Designing a nanobody against a bacterial NodB homology domain-containing protein

Target sequence: MATVVVSVDCAAANQGQCYTPELVRVAEEFHVPMTWLITVSASDPMSNIMLYHREYLHRIPSWHEIGLRVHFQSNGNYITEERERAMLIQEGKDLLKQCHVKPTAFRAADYALQASDLRYLEDIGIMVDGTPAPGVVVEGKVDWSNAPVQPYHPAYDDLKAQGNARLLLVPLATHEGQAAYLDMEWDFLQTIMERYLQQSSVISIAAHDWANGVANWRRCVQFLRGRGCRFVTLSQLASEWGG

Starting nanobody, numbered sequentially along the chain: QVQLQESGGGLVQAGGSLRLSCAASGNISSIKGMGWYRQAPGKERELVASIARGFMPQYADSVKGRFTISRDNAKNTVYLQMNSLKPEDTAVYYCAAKTNLGDASWFGWRDYVDYWGQGTQVTVSS

Backbone model:
Amino acid sequence: MATVVVSVDCAAANQGQCYTPELVRVAEEFHVPMTWLITVSASDPMSNIMLYHREYLHRIPSWHEIGLRVHFQSNGNYITEERERAMLIQEGKDLLKQCHVKPTAFRAADYALQASDLRYLEDIGIMVDGTPAPGVVVEGKVDWSNAPVQPYHPAYDDLKAQGNARLLLVPLATHEGQAAYLDMEWDFLQTIMERYLQQSSVISIAAHDWANGVANWRRCVQFLRGRGCRFVTLSQLASEWGG
Amino acid sequence: QVQLQESGGGLVQAGGSLRLSCAASGNISSIKGMGWYRQAPGKERELVASIARGFMPQYADSVKGRFTISRDNAKNTVYLQMNSLKPEDTAVYYCAAKTNLGDASWFGWRDYVDYWGQGTQVTVSS
Repeated sequence: MATVVVSVDCAAANQGQCYTPELVRVAEEFHVPMTWLITVSASDPMSNIMLYHREYLHRIPSWHEIGLRVHFQSNGNYITEERERAMLIQEGKDLLKQCHVKPTAFRAADYALQASDLRYLEDIGIMVDGTPAPGVVVEGKVDWSNAPVQPYHPAYDDLKAQGNARLLLVPLATHEGQAAYLDMEWDFLQTIMERYLQQSSVISIAAHDWANGVANWRRCVQFLRGRGCRFVTLSQLASEWGG
Repeated sequence: QVQLQESGGGLVQAGGSLRLSCAASGNISSIKGMGWYRQAPGKERELVASIARGFMPQYADSVKGRFTISRDNAKNTVYLQMNSLKPEDTAVYYCAAKTNLGDASWFGWRDYVDYWGQGTQVTVSS
């Protein structure tokens, strides 16, 4: 009944607990695509571009999507300056280009997208953003209270208002101030999915490549497929949205 | 402001058990997740276990099946039950707290921890 996107926040390439192979195995077993949002920034101590080729590009099937994730933080400080944020986005894009990846999907870590990012993301070819988490507040960074719960084109001066931006925002499914992640307790994740199945045409769920959500990924596919849902990548959703 | 106080460390023989406690005080309503890290001499501090509201507990591969993290909300205390201890578990164990999970439930990224305890020594003799 609904269209489902499952996206993976990738930041564990240089760690011993990267769950990419196991998440891919489940996706391939059920023939469902995923969107892999790779955190690529030289200023993020968890980034290691030399390992991303080995840990992601060789492991992720070509029919899945690889996109860009940026963590707007340096030395523990959240980055709010428009020019500095644009530089981090550009750095991430350029690093993925060296890996022969041209991303069209994006996510800001910690839900911390700013309206000033919209035009720059569009300028570098991003078509879809999976950052919003309706009702989630990250103190000192972002407030998604009263944000739209289904995909929308924002206003350039207000991320929570519909407007004329070319970029499509695809909000994560949320319940009680938390976004849906595969490493949540199953009962909580199932509650989110059941609520969205009754009231929504799109369900966006995330995963962490550093946290074991593999059993729940299998349960999630079985649960949603059994209810007639279709799985797509973020960019596939954007290409179909509105017509 | 949050303050974290660890207790329960000590010397134990290989194969033995210890239970670490971390009591939180101050602005405890702001705490969204807690965890345990450890640091052996000359090594980086590493995640051992974490617990956050709504998320499954997370464990380092090296401790899975031997260690259990739990929380007593009434006492604002997090516990680490450590069984089948090995000499390789010898380290200073640190309690950690996050006041904002952001988009991550996992505390493996030490740069994102808001508060640290003082640490408690665990020594496992052969």

All structures and effects on binding here are computational predictions, not measurements.

Trial 1. G54K replaces a CDR2 glycine that makes a backbone-to-backbone hydrogen bond with the target's Glu185. The variant's predicted grip on the target is tighter than before. Lys54 keeps that bond and lies against the target's Phe188, so its long hydrocarbon stem probably covers surface that glycine cannot reach. This variant becomes the parent sequence.

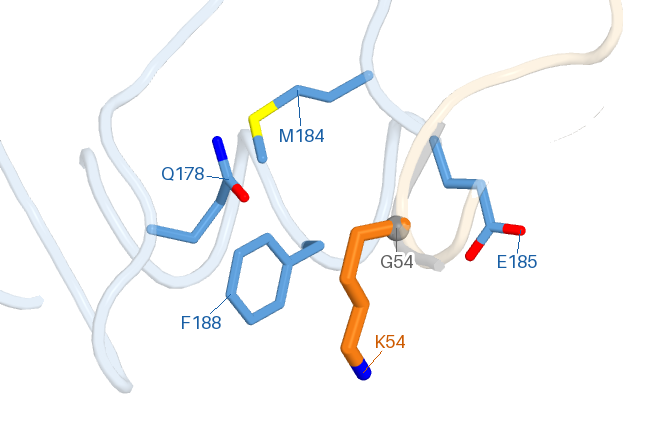
G54K near the target's Gln178, Glu185 and Phe188, with the old side chain gray, the new one orange and target residues blue. Throughout, dashed lines are the polar contacts of just the one model drawn; the text counts only contacts that most of the models share.

Trial 2. M56Y/D103Y/R110I spans two loops. In CDR2, Met56 pairs its backbone with the target's Asp183. In CDR3, Asp103 forms a salt bridge with the target's Arg69 and hydrogen bonds with its Asp110 and His208, while Arg110 forms a salt bridge with the target's Asp44. The replacements are predicted to weaken binding greatly. The variant cannot be placed reliably, so its contacts are unknown. Removing both bridging side chains is a plausible cause.

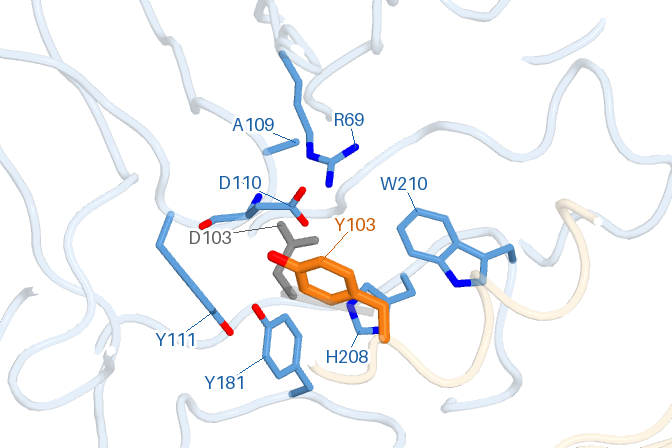
D103Y laid onto the parent's pose, near the target's Arg69, Asp110, Tyr111 and His208.

Trial 3. D103L/R110N/Y112N replaces the same salt-bridging residues, along with Tyr112, which rests against the target's Gly76. Together they are predicted to make the nanobody bind worse. The pose shifts: Leu103 only grazes the target's Trp210, Asn112 grazes its His71, and Asn110 finds no steady partner. Leucine cannot reproduce aspartate's charge pairing, which may explain part of the loss.

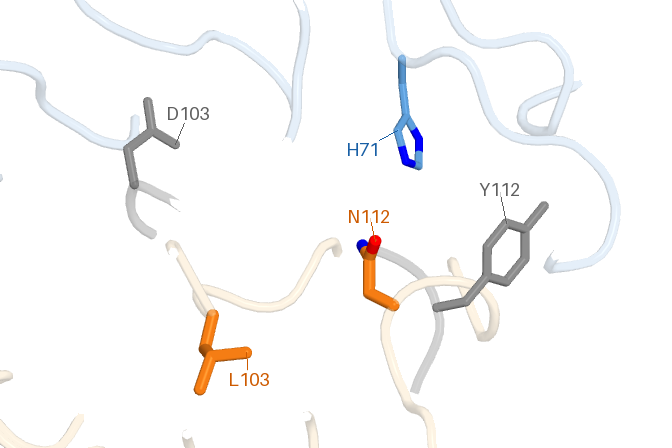
D103L and Y112N near the target's His71, with the parent laid onto the new pose.

Trial 4. K54N/A104D/G108K replaces Lys54, beside the target's Glu185 and Phe188; Ala104, against its Trp210; and Gly108, which has no steady contact. The combination is expected to leave binding about as is. In a shifted pose, Asn54 adds a hydrogen bond to the target's Gln178 and Lys108 reaches Trp210, but Asp104 makes only faint contact and the salt bridge to Asp44 disappears. Gains and losses may cancel, and the parent sequence stays.

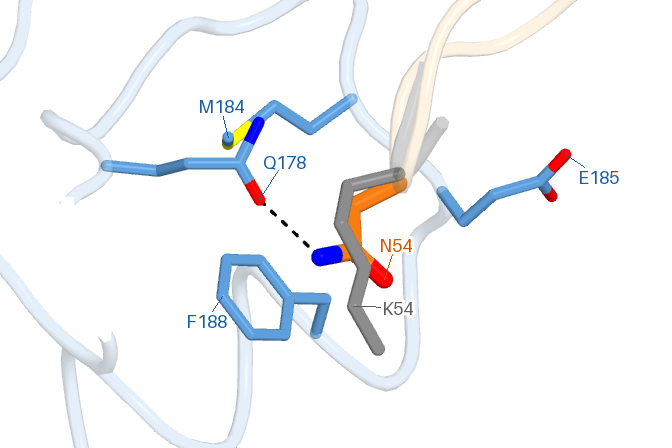
K54N near the target's Gln178, Met184, Glu185 and Phe188.

Trial 5. F55S replaces a CDR2 ring that nestles against the target's Gln178, Tyr181, Asp183 and Met184. The prediction flags a loss of affinity. Ser55 merely brushes the target's Asp183, Met184 and Glu185, and some CDR3 contacts also lapse. Because this replacement comes alone, it points directly to position 55: a small polar side chain seems unable to fill the space the ring occupies.

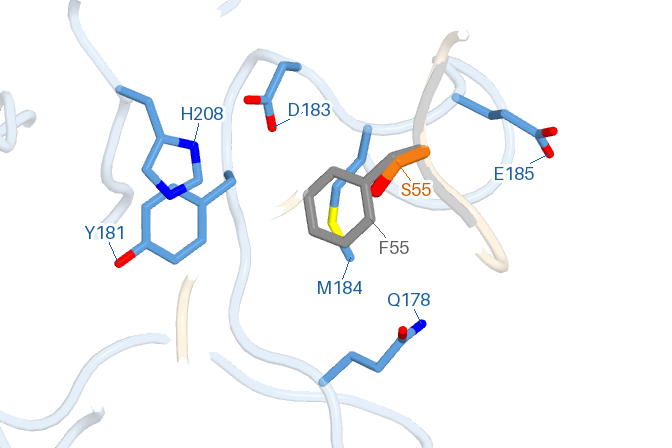
F55S near the target's Gln178, Tyr181, Asp183 and Met184.

Trial 6. A52L/K54N/F107Y replaces Lys54, still beside the target's Glu185 and Phe188, and two residues without steady contacts, Ala52 in CDR2 and Phe107 in CDR3. Relative to the parent sequence, predicted binding improves. Asn54 again hydrogen bonds to the target's Gln178, Tyr107 settles against its Ala11 and Trp210, and the binder's Asn100 reaches the target's Val138. Leu52 makes no steady contact. Either loop could supply the gain, and all three replacements are carried forward.

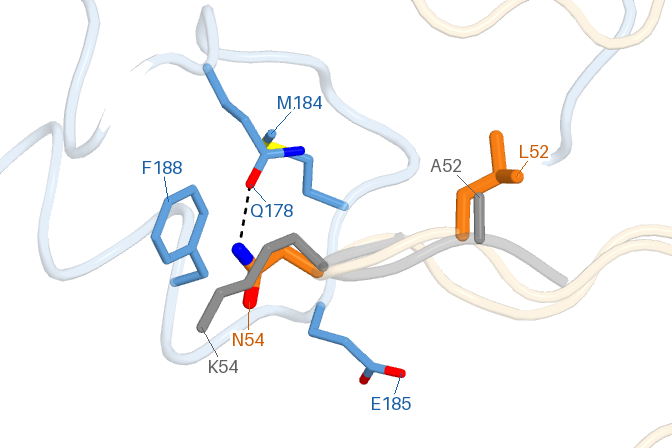
K54N and A52L, with the target's Gln178, Met184, Glu185 and Phe188.

Trial 7. M56K/D103M/Y112L replaces Met56, against the target's Asp183 and Glu185; Asp103, paired with its Arg69; and Tyr112, which now hydrogen bonds to its Asp110 and Lys141. The modelled grip is looser than before, and the pose shifts. Lys56 preserves methionine's contacts, but Met103 loses the salt bridge and Leu112 only skims its neighbors. The loss therefore more likely arises in CDR3, where greasy side chains displace polar ones.

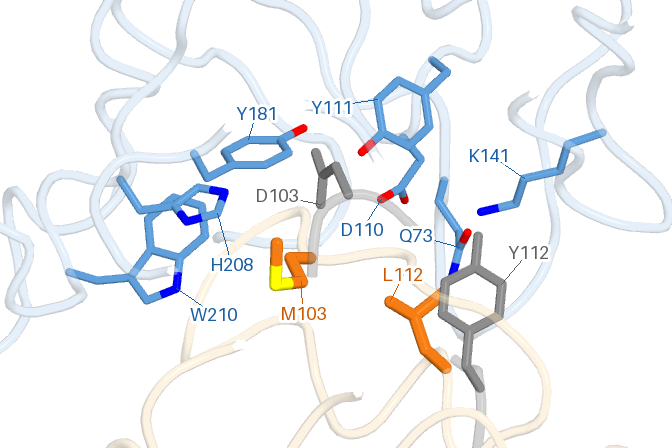
D103M and Y112L near the target's Gln73, Asp110, Lys141 and His208.

Trial 8. F55I/W109T removes two aromatic side chains: Phe55, against the target's Tyr181, Asp183, Met184 and His208, and Trp109 in CDR3, against its His71. The pair is predicted to weaken binding. Ile55 retains only Asp183, and Thr109 has no steady contact. Hydrophobicity alone may not substitute for a broad, flat ring at position 55, although the missing tryptophan could also be responsible.

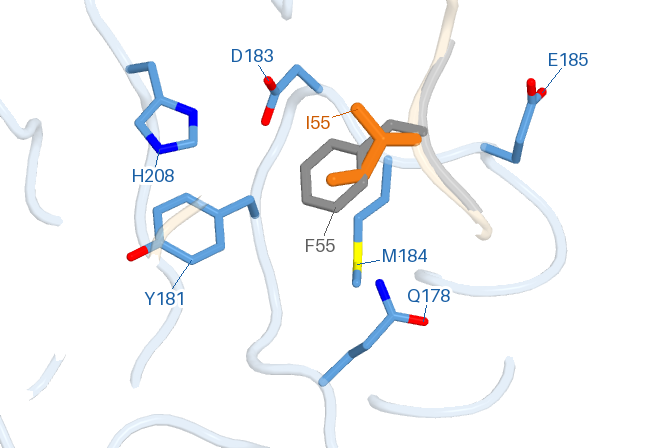
F55I near the target's Tyr181, Asp183, Met184 and His208.

Trial 9. G102A/A104P/Y112F lies wholly in CDR3. Gly102 lightly touches the target's Asp110, Tyr111 and Val138, Ala104 brushes its His208 and Trp210, and Tyr112 hydrogen bonds to its Asp110 and Lys141. The variant is computed to bind worse. Ala102 and Pro104 make firmer contacts, but Phe112, lacking a hydroxyl, keeps its neighbors without the hydrogen bonds. The binder's Asp103 also trades away some backbone-mediated bonds. The extra packing apparently fails to repay these polar losses.

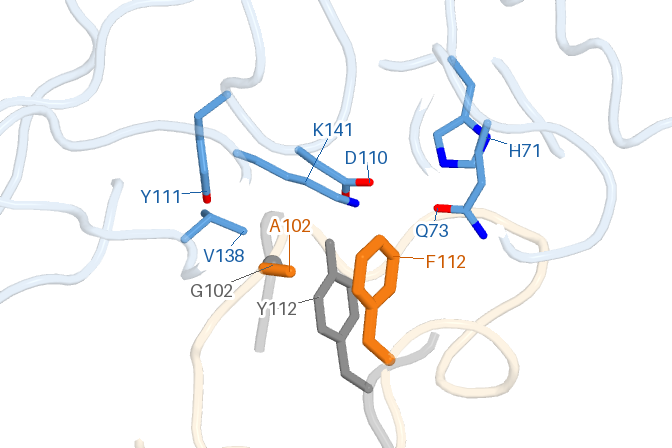
Y112F and G102A near the target's Asp110, Tyr111, Val138 and Lys141.

Trial 10. R53Y/P57Q replaces two CDR2 residues: Arg53, whose backbone hydrogen bonds to the target's Gln178, and Pro57, which just reaches its Glu185. The change is expected to weaken binding greatly. Neither new residue holds a steady contact, the pose shifts, and the framework's Lys64 loses its hydrogen bond to the target's Tyr19. The original residues may support the loop's shape, something their sparse contacts would not reveal.

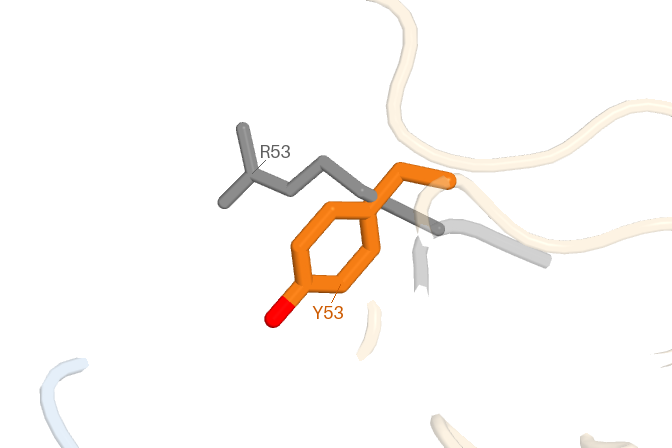
R53Y with the parent laid onto the new pose and no target residue close enough to draw.

Trial 11. F55E puts a carboxylate in place of the ring lying against the target's Tyr181, Asp183, Met184 and His208. The prediction flags a large loss of affinity. Glu55 gives up that packing and sits close to the like charge of Asp183. Repulsion on top of lost contact would explain why glutamate costs more than serine did against its own parent.

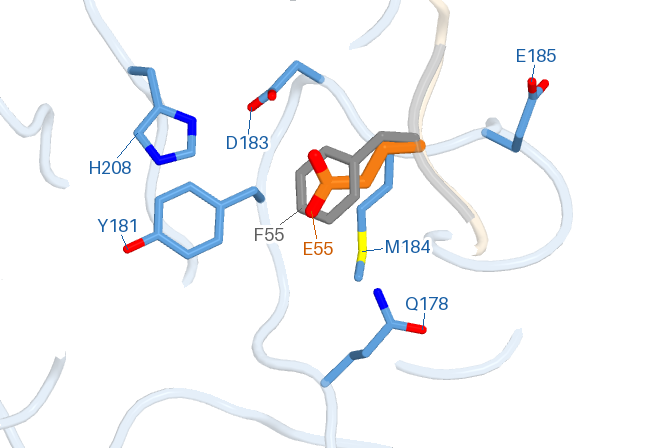
F55E near the target's Tyr181, Asp183, Met184 and His208.

Trial 12. N54Y/N100P/A104V replaces Asn54, bonded to the target's Gln178 and Glu185; Asn100, against its Val138; and Ala104, lightly touching its His208 and Trp210. Relative to the parent sequence, predicted binding deteriorates sharply. Tyr54 is well supplied with contacts, including a hydrogen bond to the target's Glu176. However, Pro100 loses Val138, Val104 only grazes Trp210, and the binder's Asp103 loses its backbone bond to His208. A distorted CDR3 is a reasonable suspect, though unproven.

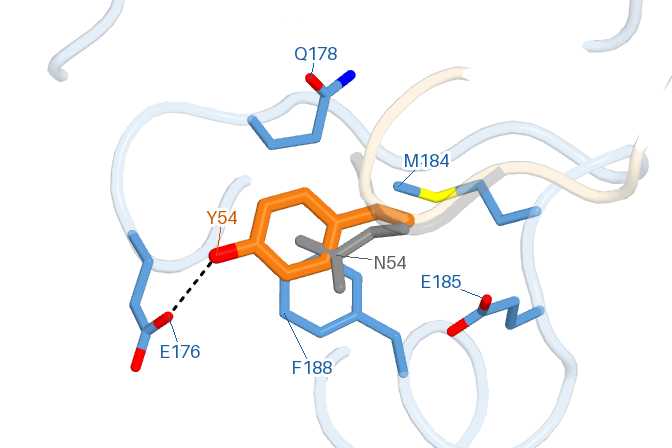
N54Y near the target's Glu176, Gln178, Glu185 and Phe188.

Trial 13. D103S alone replaces the aspartate that pairs with the target's Arg69, bonds to its Asp110 and His208, and sits near the like charges of its Asp9 and Asp110. The predicted grip is looser than before. Ser103 still hydrogen bonds to Arg69 and Asp110, but the salt bridge, the His208 bond and the contact with the target's Tyr111 are gone. The carboxylate seems worth having despite its acidic neighbors.

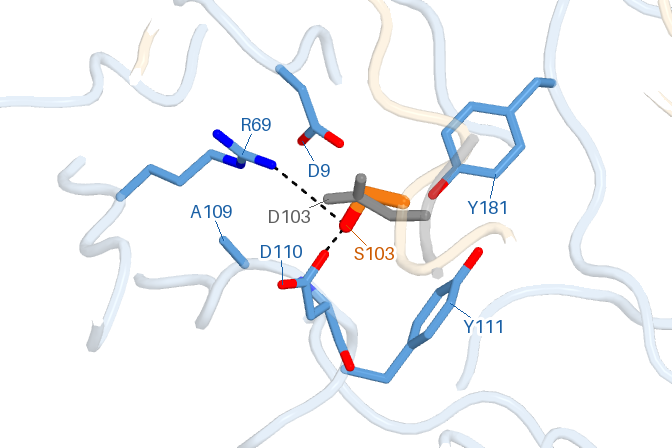
D103S near the target's Asp9, Arg69, Asp110 and Tyr111.

Trial 14. P57R/G102K/Y112T replaces Pro57, at the edge of the target's Glu185; Gly102, close to its Asp110, Tyr111 and Val138; and Tyr112, bonded to its Asp110 and Lys141. The set is predicted to weaken binding greatly. No trustworthy pose emerges, so contacts cannot explain the result. Replacing proline and glycine with long, charged residues might disturb both loops.

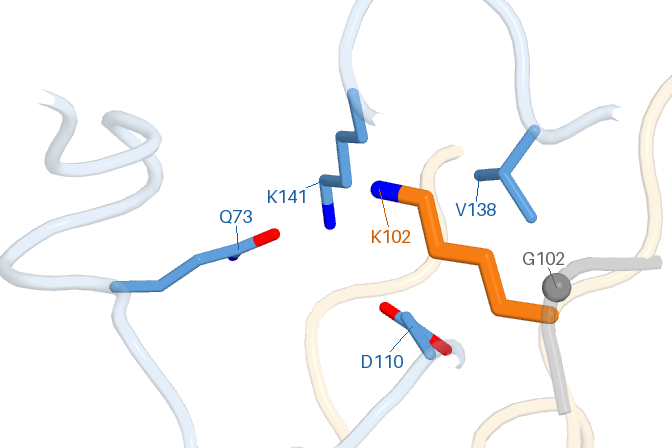
G102K laid onto the parent's pose, near the target's Gln73, Asp110, Val138 and Lys141.

Trial 15. Y59F/R110E replaces Tyr59 in CDR2, which has no steady contact in this parent, and Arg110, which by now only brushes the target's His71, Gln73 and Gly76. The pair is predicted to make the nanobody bind better. Neither new residue touches the target steadily, although the binder's Ser105 gains contact with the target's Trp210. The contacts do not really explain the gain, which may be indirect. Both replacements enter the parent sequence.

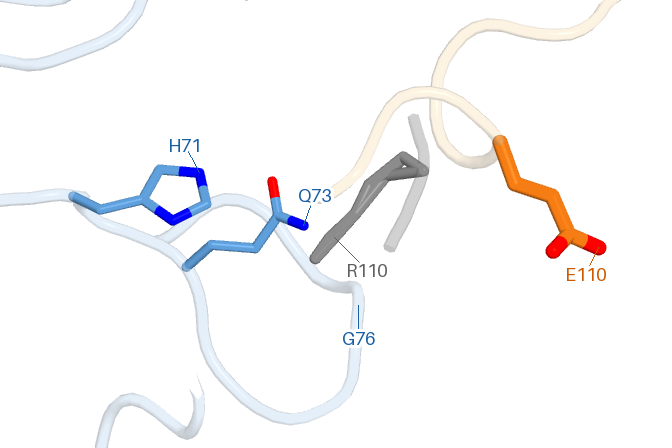
R110E near the target's His71, Gln73 and Gly76.

Trial 16. Y107F removes the hydroxyl from a ring now lying against the target's Ala12, Gln15, Met46 and Trp210. It is expected to weaken binding. Phe107 keeps only Met46. This lone reversal suggests that tyrosine contributed to the gain in trial 6, perhaps because its hydroxyl helps seat the ring, although no hydrogen bond from it to the target is seen.

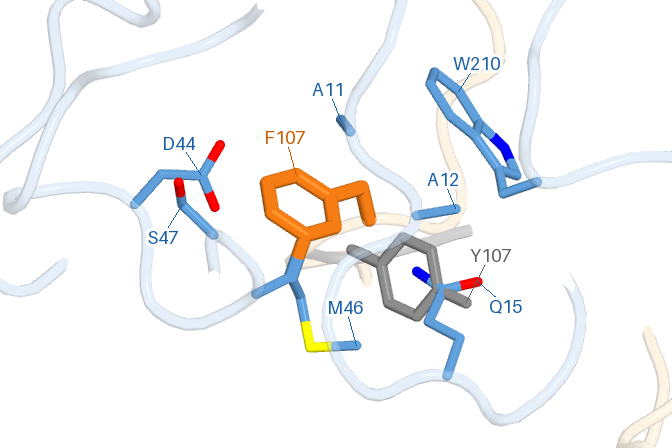
Y107F near the target's Ala12, Gln15, Met46 and Trp210.

The best design is that of trial 15, A52L/G54N/Y59F/F107Y/R110E relative to the start. It has a confidently modelled interface and is predicted to bind far better than the starting nanobody.

Final sequence: QVQLQESGGGLVQAGGSLRLSCAASGNISSIKGMGWYRQAPGKERELVASILRNFMPQFADSVKGRFTISRDNAKNTVYLQMNSLKPEDTAVYYCAAKTNLGDASWYGWEDYVDYWGQGTQVTVSS

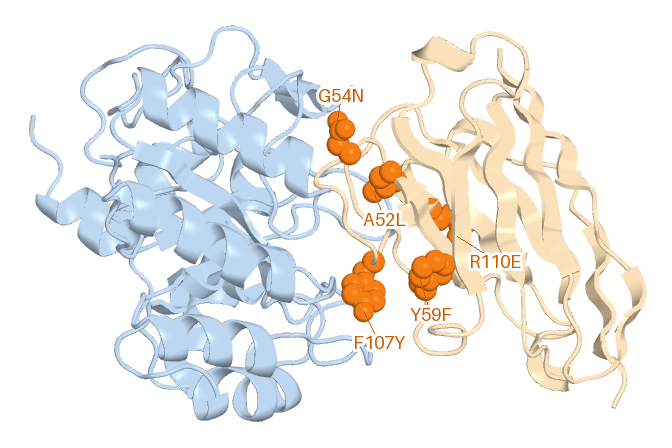
The final complex, with the target pale blue, the binder pale orange and side chains that differ from the start as orange spheres.

The predictions favor a binder that engages this target with both CDR2 and CDR3. In CDR2, positions 54 and 56 pair their backbones with the target's Glu185 and Asp183. Position 54 benefits from a side chain that reaches the target's Phe188, and asparagine also bonds to its Gln178. Position 55 favors phenylalanine against the target's Tyr181 and Met184.

In CDR3, the predictions favor aspartate at 103 for the target's Arg69 and tyrosine at 107 for the surface around its Met46 and Trp210. Tyrosine at 112, bonding to the target's Asp110 and Lys141, also appears preferable, though it was only replaced in combination.

They disfavor a small or, especially, acidic residue at 55, loss of the carboxylate at 103, and loss of the hydroxyl at 107. More tentatively, they argue against disturbing the binder's Arg53, Pro57, Asn100 or Gly102, whose modest contacts may understate their role in shaping the loops.